Substitutions in a minibinder against GldH

The starting design is a 76-residue minibinder that lays its second strand alongside a strand of its target, the gliding motility lipoprotein GldH from Bacteroidota. Every structure and outcome here is computed rather than measured, so each verdict on binding is a prediction.

Target sequence: MKRKILTNSFLLFFVAFGFISCDKSQIFDEYHTFEDGWKKNSIINFTFNQSASNEPRNLFINIRDNNHYEFSNLFLIVKLESPSGLIKVDTLEYQMAYPDGNLQGELIGNGFSDIKESKLWYKENMIFPKTGKYKVSIQQAVRQTGKVKGVEKLEGITEIGFRIESLEKK

Starting design: NNSSKKYWIRIESKTLRYPAADFGGDGELAIAEAKKVFKRMLARKGFTKQVRIAIKQEEEDGIYTVDLLAFQEIEV

A model of the two together, with the target as the first chain:
């Protein structure tokens, strides 16, 4: 597979000071830490301000998990409330372990320990047409196979985050 | 260390739409059906190893719209 490599000279000038570590694409990046599991009634909120803009943005949900996570997938209900009070609801499913016939297979993500980080796609090319305060609400919706009721306390997710990036990121 | 970092590249995407009534309003059933269709497509194209699937379902006007993405891990 041929990857698109950003090799033009003006991007190289920015990368030449890469150890300075300015994340020019970051607009919002916050985390919530779970102290004692993620209860199904526990809704995690991220509030942020955006100016009205025609510039598209990419939205991500960040996850940190450890080897206590017992499921191969993670289900989330995500609500995005605009300043007008309009709410959009999405149900998300992310694969959390490598497929090898084992539901508790090796966890996917980056890290040097049993704690893994994943930057998960949520929305691409989103336009924020109204200036004001937005809210993202995230709730786990994991179910055990064959059960109607969800998991009361989900273990193994240590942090969840919400991140907004500009499209012309490095 | 960039030489030890894992990167995910998008190799496939699909959007499927279903009447919510076909699943009794249970969106997880629609996601399961969409995932089955998508995995079958990936298998036909030979993508069977180290594929990470991300799924987003939106409900609007009694329709589930299910977006499915497949990523393949590479190490640089």

Binder residues I53, I55 and Q57 pair backbone to backbone with target residues Q95, E93 and T91. The binder's first helix rests against the target's F75, T91, E93 and R143, while its other strands reach I108, W121 and E124. Each round alters the template, meaning the best design so far.

1. Q: Binder I55 pairs with the backbone of target E93 and packs against that residue. So if I introduce I55→N, does predicted binding go down? A: Yes, it drops sharply, and the template stays. The variant cannot be placed on the target with confidence. A polar side chain that favors strands less than isoleucine does may undermine the pairing.

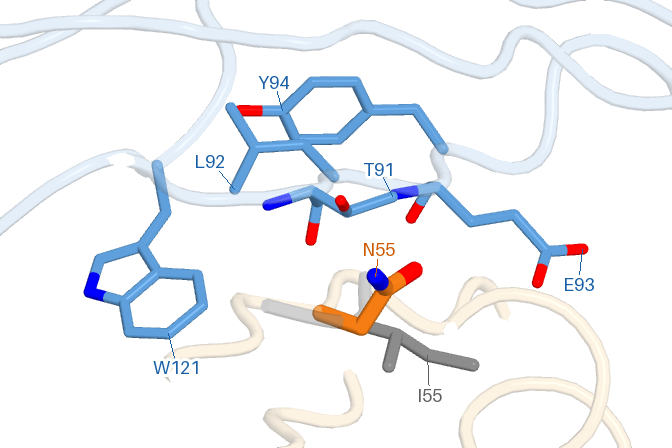
I55→N laid onto the template's pose, with the old side chain gray, the new one orange, and target residues T91, L92, E93, Y94 and W121 blue. The close-ups each come from a single predicted structure, whose polar contacts are dashed; some don't hold up in repeat predictions, and the text doesn't count them.

2. Q: Binder E73, on the third strand, hydrogen-bonds to target Y98. Weaker or stronger: the binder with E73→R? A: Neither, by prediction, so the template keeps E73. The arginine trades that bond for a salt bridge to target E106. Binder R52 gains a hydrogen bond to target Q104, but both it and binder W8 leave target I108. The gains and losses may cancel.

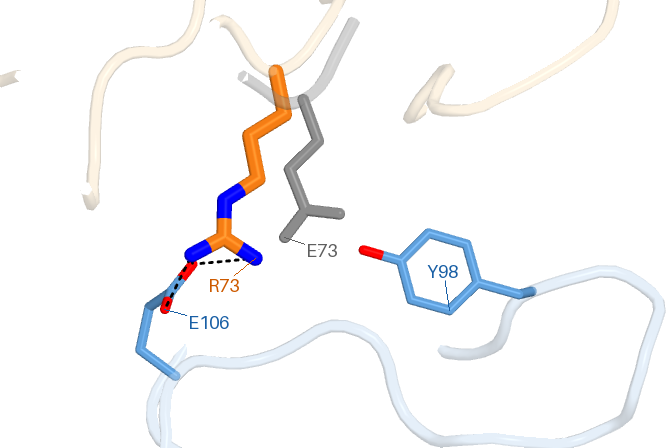
E73→R with target Y98 and E106.

3. Q: Binder I53, on the second strand, holds target Q95 through backbone hydrogen bonds. Statement: I53→Q would impair recognition of the target. True? A: True, predicted recognition is impaired, and I53 stays. The backbone bonds survive, and binder E60 gains a salt bridge to target K88. However, binder D26 loses its bridge to target R143, and binder E28 stops packing against target F75 and R143. Isoleucine may help position these other parts of the binder.

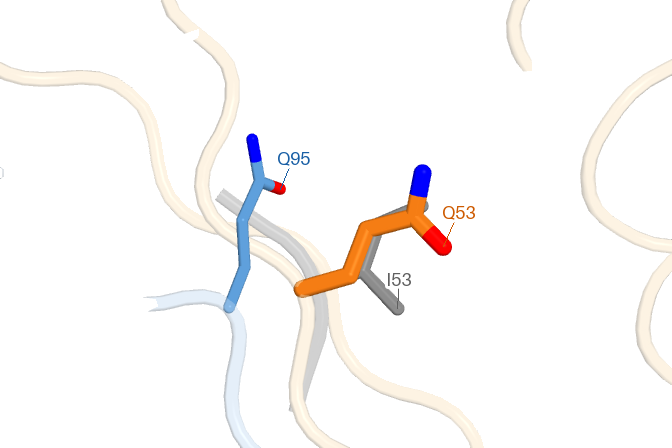
I53→Q with target Q95.

4. Q: Binder K56, on the second strand, lies against target D90, L92 and W121, hydrogen-bonds to the Y122 backbone, and sits near the like-charged K123. Is K56→I deleterious to binding? A: No, it is predicted to be neutral, and K56 remains. Isoleucine touches target D90, L92, W121 and Y122. Preserved packing and relief from repulsion plausibly offset the lost hydrogen bond.

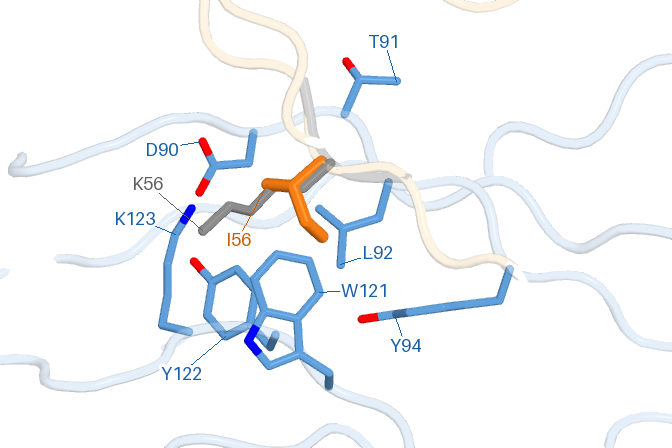
K56→I among target D90, L92, W121, Y122 and K123.

5. Q: Binder K35, on the first helix, rests on target E93 and forms a salt bridge with it. If I introduce K35→Y, does modelled binding go down? A: Yes, it falls steeply, so K35 is kept. No reliable arrangement of the complex emerges. Tyrosine cannot supply the positive charge that complements E93, and its ring may also fit poorly.

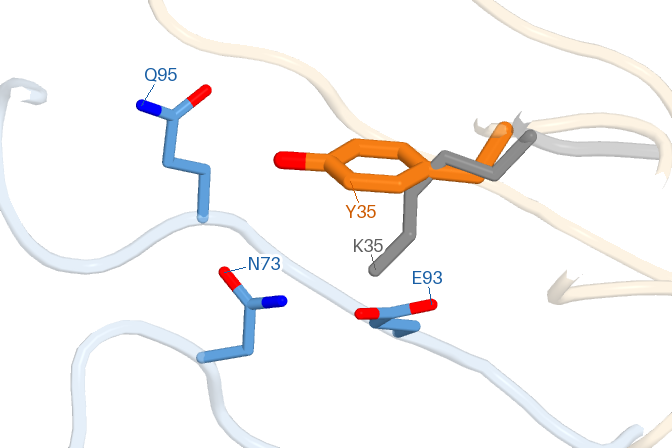
K35→Y with target N73, E93 and Q95.

6. Q: Binder I55 lies against target E93 in the strand pairing. Weaker or stronger: the binder with I55→F? A: Far weaker in the prediction, leaving the template unchanged. How this variant would dock is uncertain. Since asparagine and phenylalanine both fare badly, the position probably needs isoleucine's compact, branched shape as well as its hydrophobicity.

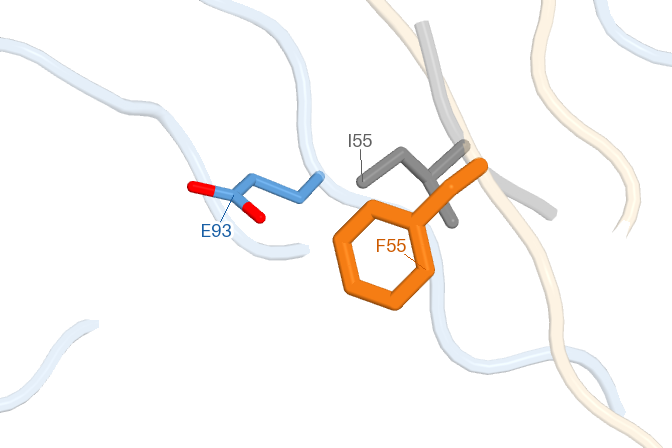
I55→F beside target E93.

7. Q: Binder A54, on the second strand, touches target Y94. Statement: A54→M would impair recognition. True? A: Not true; predicted recognition improves greatly, and M54 enters the template. Methionine keeps the Y94 contact and extends to target L120 and W121, although binder D26 loses its salt bridge to target R143. The long, flexible side chain likely fills a hydrophobic space that alanine leaves open.

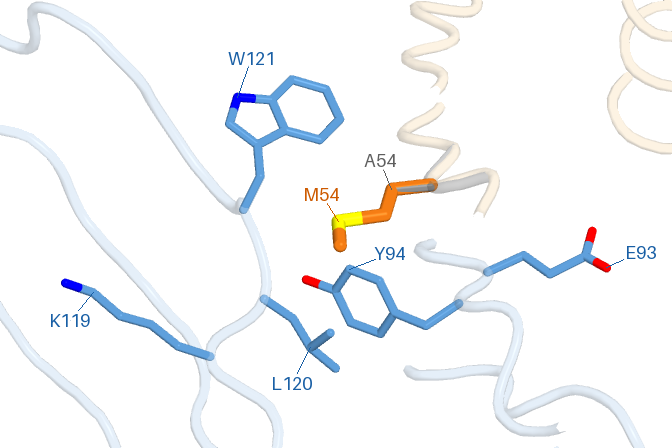
A54→M with target Y94, L120 and W121.

8. Q: Binder Q57 pairs with the backbone of target T91. Is Q57→T deleterious to binding? A: Yes, it is predicted to be severely deleterious, and it is set aside. There is no trustworthy docked structure, so contacts cannot explain the loss. Threonine usually suits strands, but branching so near the backbone may fit this site poorly.

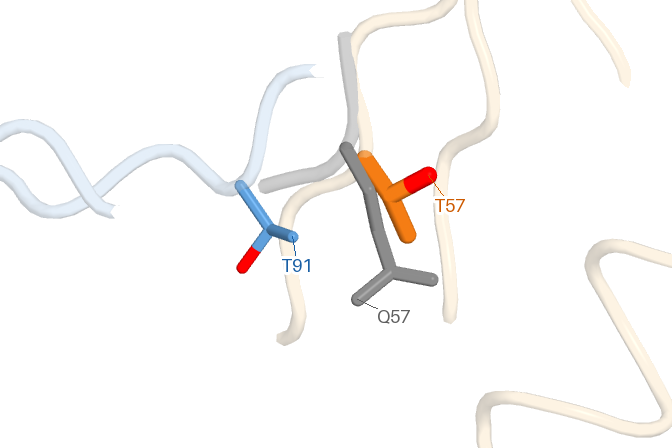
Q57→T beside target T91.

9. Q: Binder Q57 still meets target T91 only through the backbone. So if I introduce Q57→L, does predicted binding go down? A: No, it goes up, and L57 joins M54 in the template. Leucine keeps the backbone bond and also packs against T91. The bridge from binder D26 to target R143 returns, and binder I31 gains packing against target F75 and E93. A nonpolar side chain that branches farther out than threonine may help seat both strand and helix.

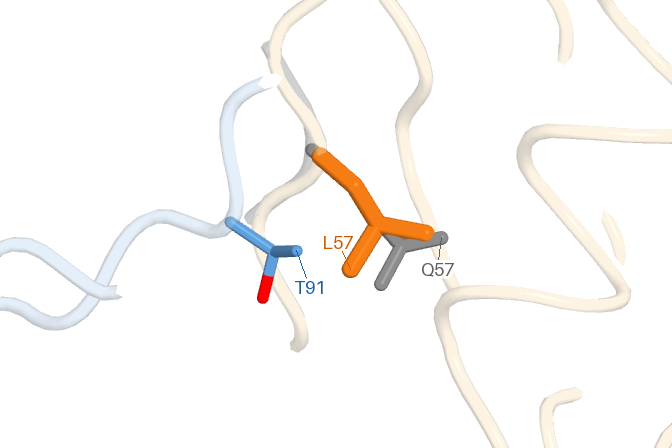
Q57→L beside target T91.

10. Q: Binder K56 spans target D90, L92 and W121 and bonds to the Y122 backbone. Weaker or stronger: the binder with K56→T? A: Much weaker, as computed, so K56 stays. Threonine retains D90 and L92 but reaches neither W121 nor Y122, though binder F71 now touches W121. Isoleucine reaches both and is tolerated, which suggests that reach matters more than charge here.

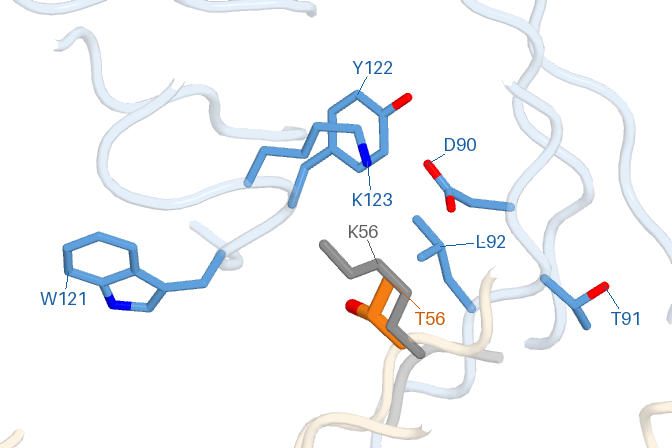
K56→T among target D90, L92, W121, Y122 and K123.

11. Q: Binder L57 both pairs with and leans on target T91. Statement: L57→Y would impair recognition. True? A: True, predicted recognition suffers badly, and L57 is retained. The variant finds no convincing position on the target. The ring is probably too bulky for a site that accepts glutamine and prefers leucine.

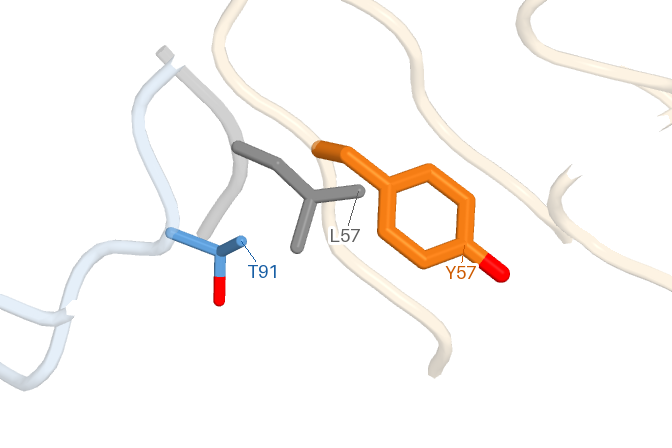
L57→Y beside target T91.

12. Q: Binder E28, on the first helix, packs against target F75 and R143 and forms a salt bridge with the latter. Is E28→F deleterious to binding? A: No, its computed effect is neutral, and the template keeps E28. Phenylalanine touches both residues without the bridge. Binder I31 leaves target F75, and binder F71 replaces K56 against target W121. Packing by the ring may make up for the lost charge pair.

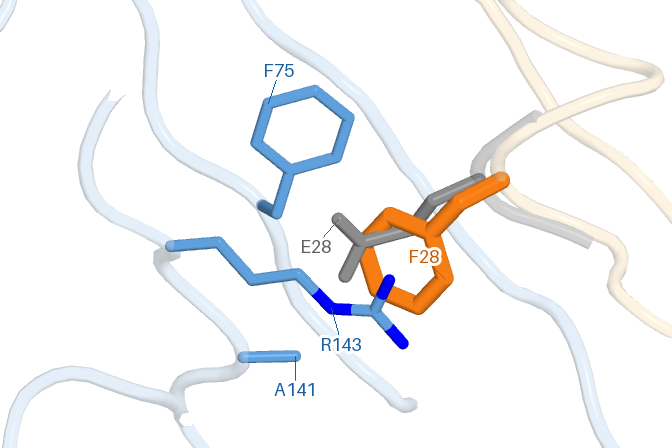
E28→F with target F75, A141 and R143.

13. Q: Binder Q50, in the loop before the second strand, rests against target Y98. If I introduce Q50→R, does predicted binding go down? A: No, it rises, and R50 is carried forward. Arginine keeps the Y98 contact and adds a salt bridge to target E106. Binder W8 gains a hydrogen bond to target Y98 and contact with G109, while binder K6 nears the like-charged target K116. Unlike E73→R, this substitution reaches E106 without sacrificing other contacts, which may explain the gain.

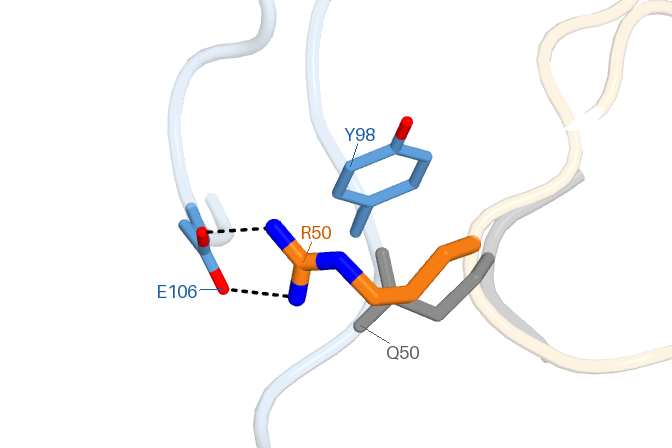
Q50→R with target Y98 and E106.

14. Q: Binder D26, in a loop, forms a salt bridge with target R143. Weaker or stronger: the binder with D26→Y? A: Neither; predicted binding is about level, and D26 stays. Tyrosine makes no lasting contact with the target. Binder K56 gains packing against target Y122, while the helix loses some against target F75 and E93. The bridge appears dispensable, perhaps because water competes for these charges.

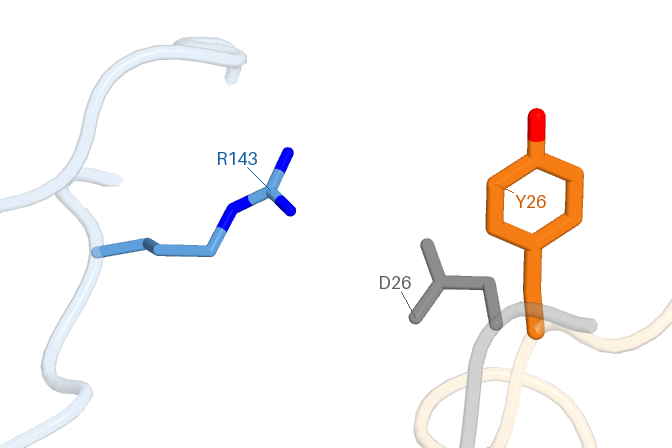
D26→Y with target R143.

15. Q: Binder W8, on the first strand, hydrogen-bonds to target Y98 and covers I108 and G109. Statement: W8→R would impair recognition. True? A: True, modelled recognition is impaired, so W8 remains. Arginine gives up those contacts and bonds to the backbone of target K119. Binder R52 gains packing against target Q95, but binder K6 loses its bond to target N110, and binder E73 its packing against Y98. Tryptophan's broad ring likely suits this loop surface better than a charged chain does.

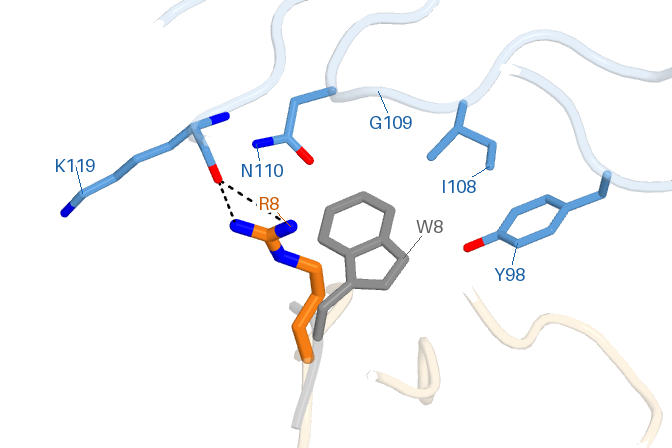
W8→R with target Y98, I108, G109, N110 and K119.

The best design overall carries A54→M, Q57→L and Q50→R. Its interface is modelled with confidence, and it is predicted to bind far better than the start.

Final design: NNSSKKYWIRIESKTLRYPAADFGGDGELAIAEAKKVFKRMLARKGFTKRVRIMIKLEEEDGIYTVDLLAFQEIEV

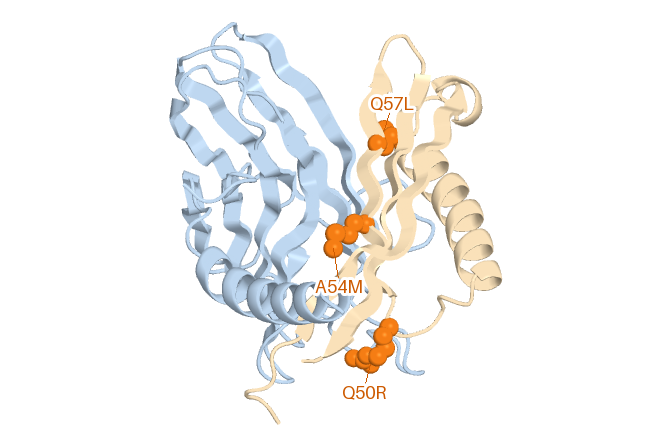
The whole final complex, with the target pale blue, the binder pale orange, and the side chains that differ from the start as orange spheres.

The predictions favor a binder strand paired with target T91, E93 and Q95 and carrying well-fitted nonpolar side chains: isoleucine at 53 and 55, leucine at 57, and methionine at 54 to reach target Y94, L120 and W121. Binder position 56 appears to need the reach of lysine or isoleucine. Around that strand, they favor lysine at 35 facing target E93, arginine at 50 facing target E106, and tryptophan at 8 over target I108 and G109. The binder's negative charges at 26 and 28 each look replaceable. The predictions argue against aromatic rings at 35, 55 and 57, threonine at 56 and 57, polar amides at 53 and 55, and arginine at 8.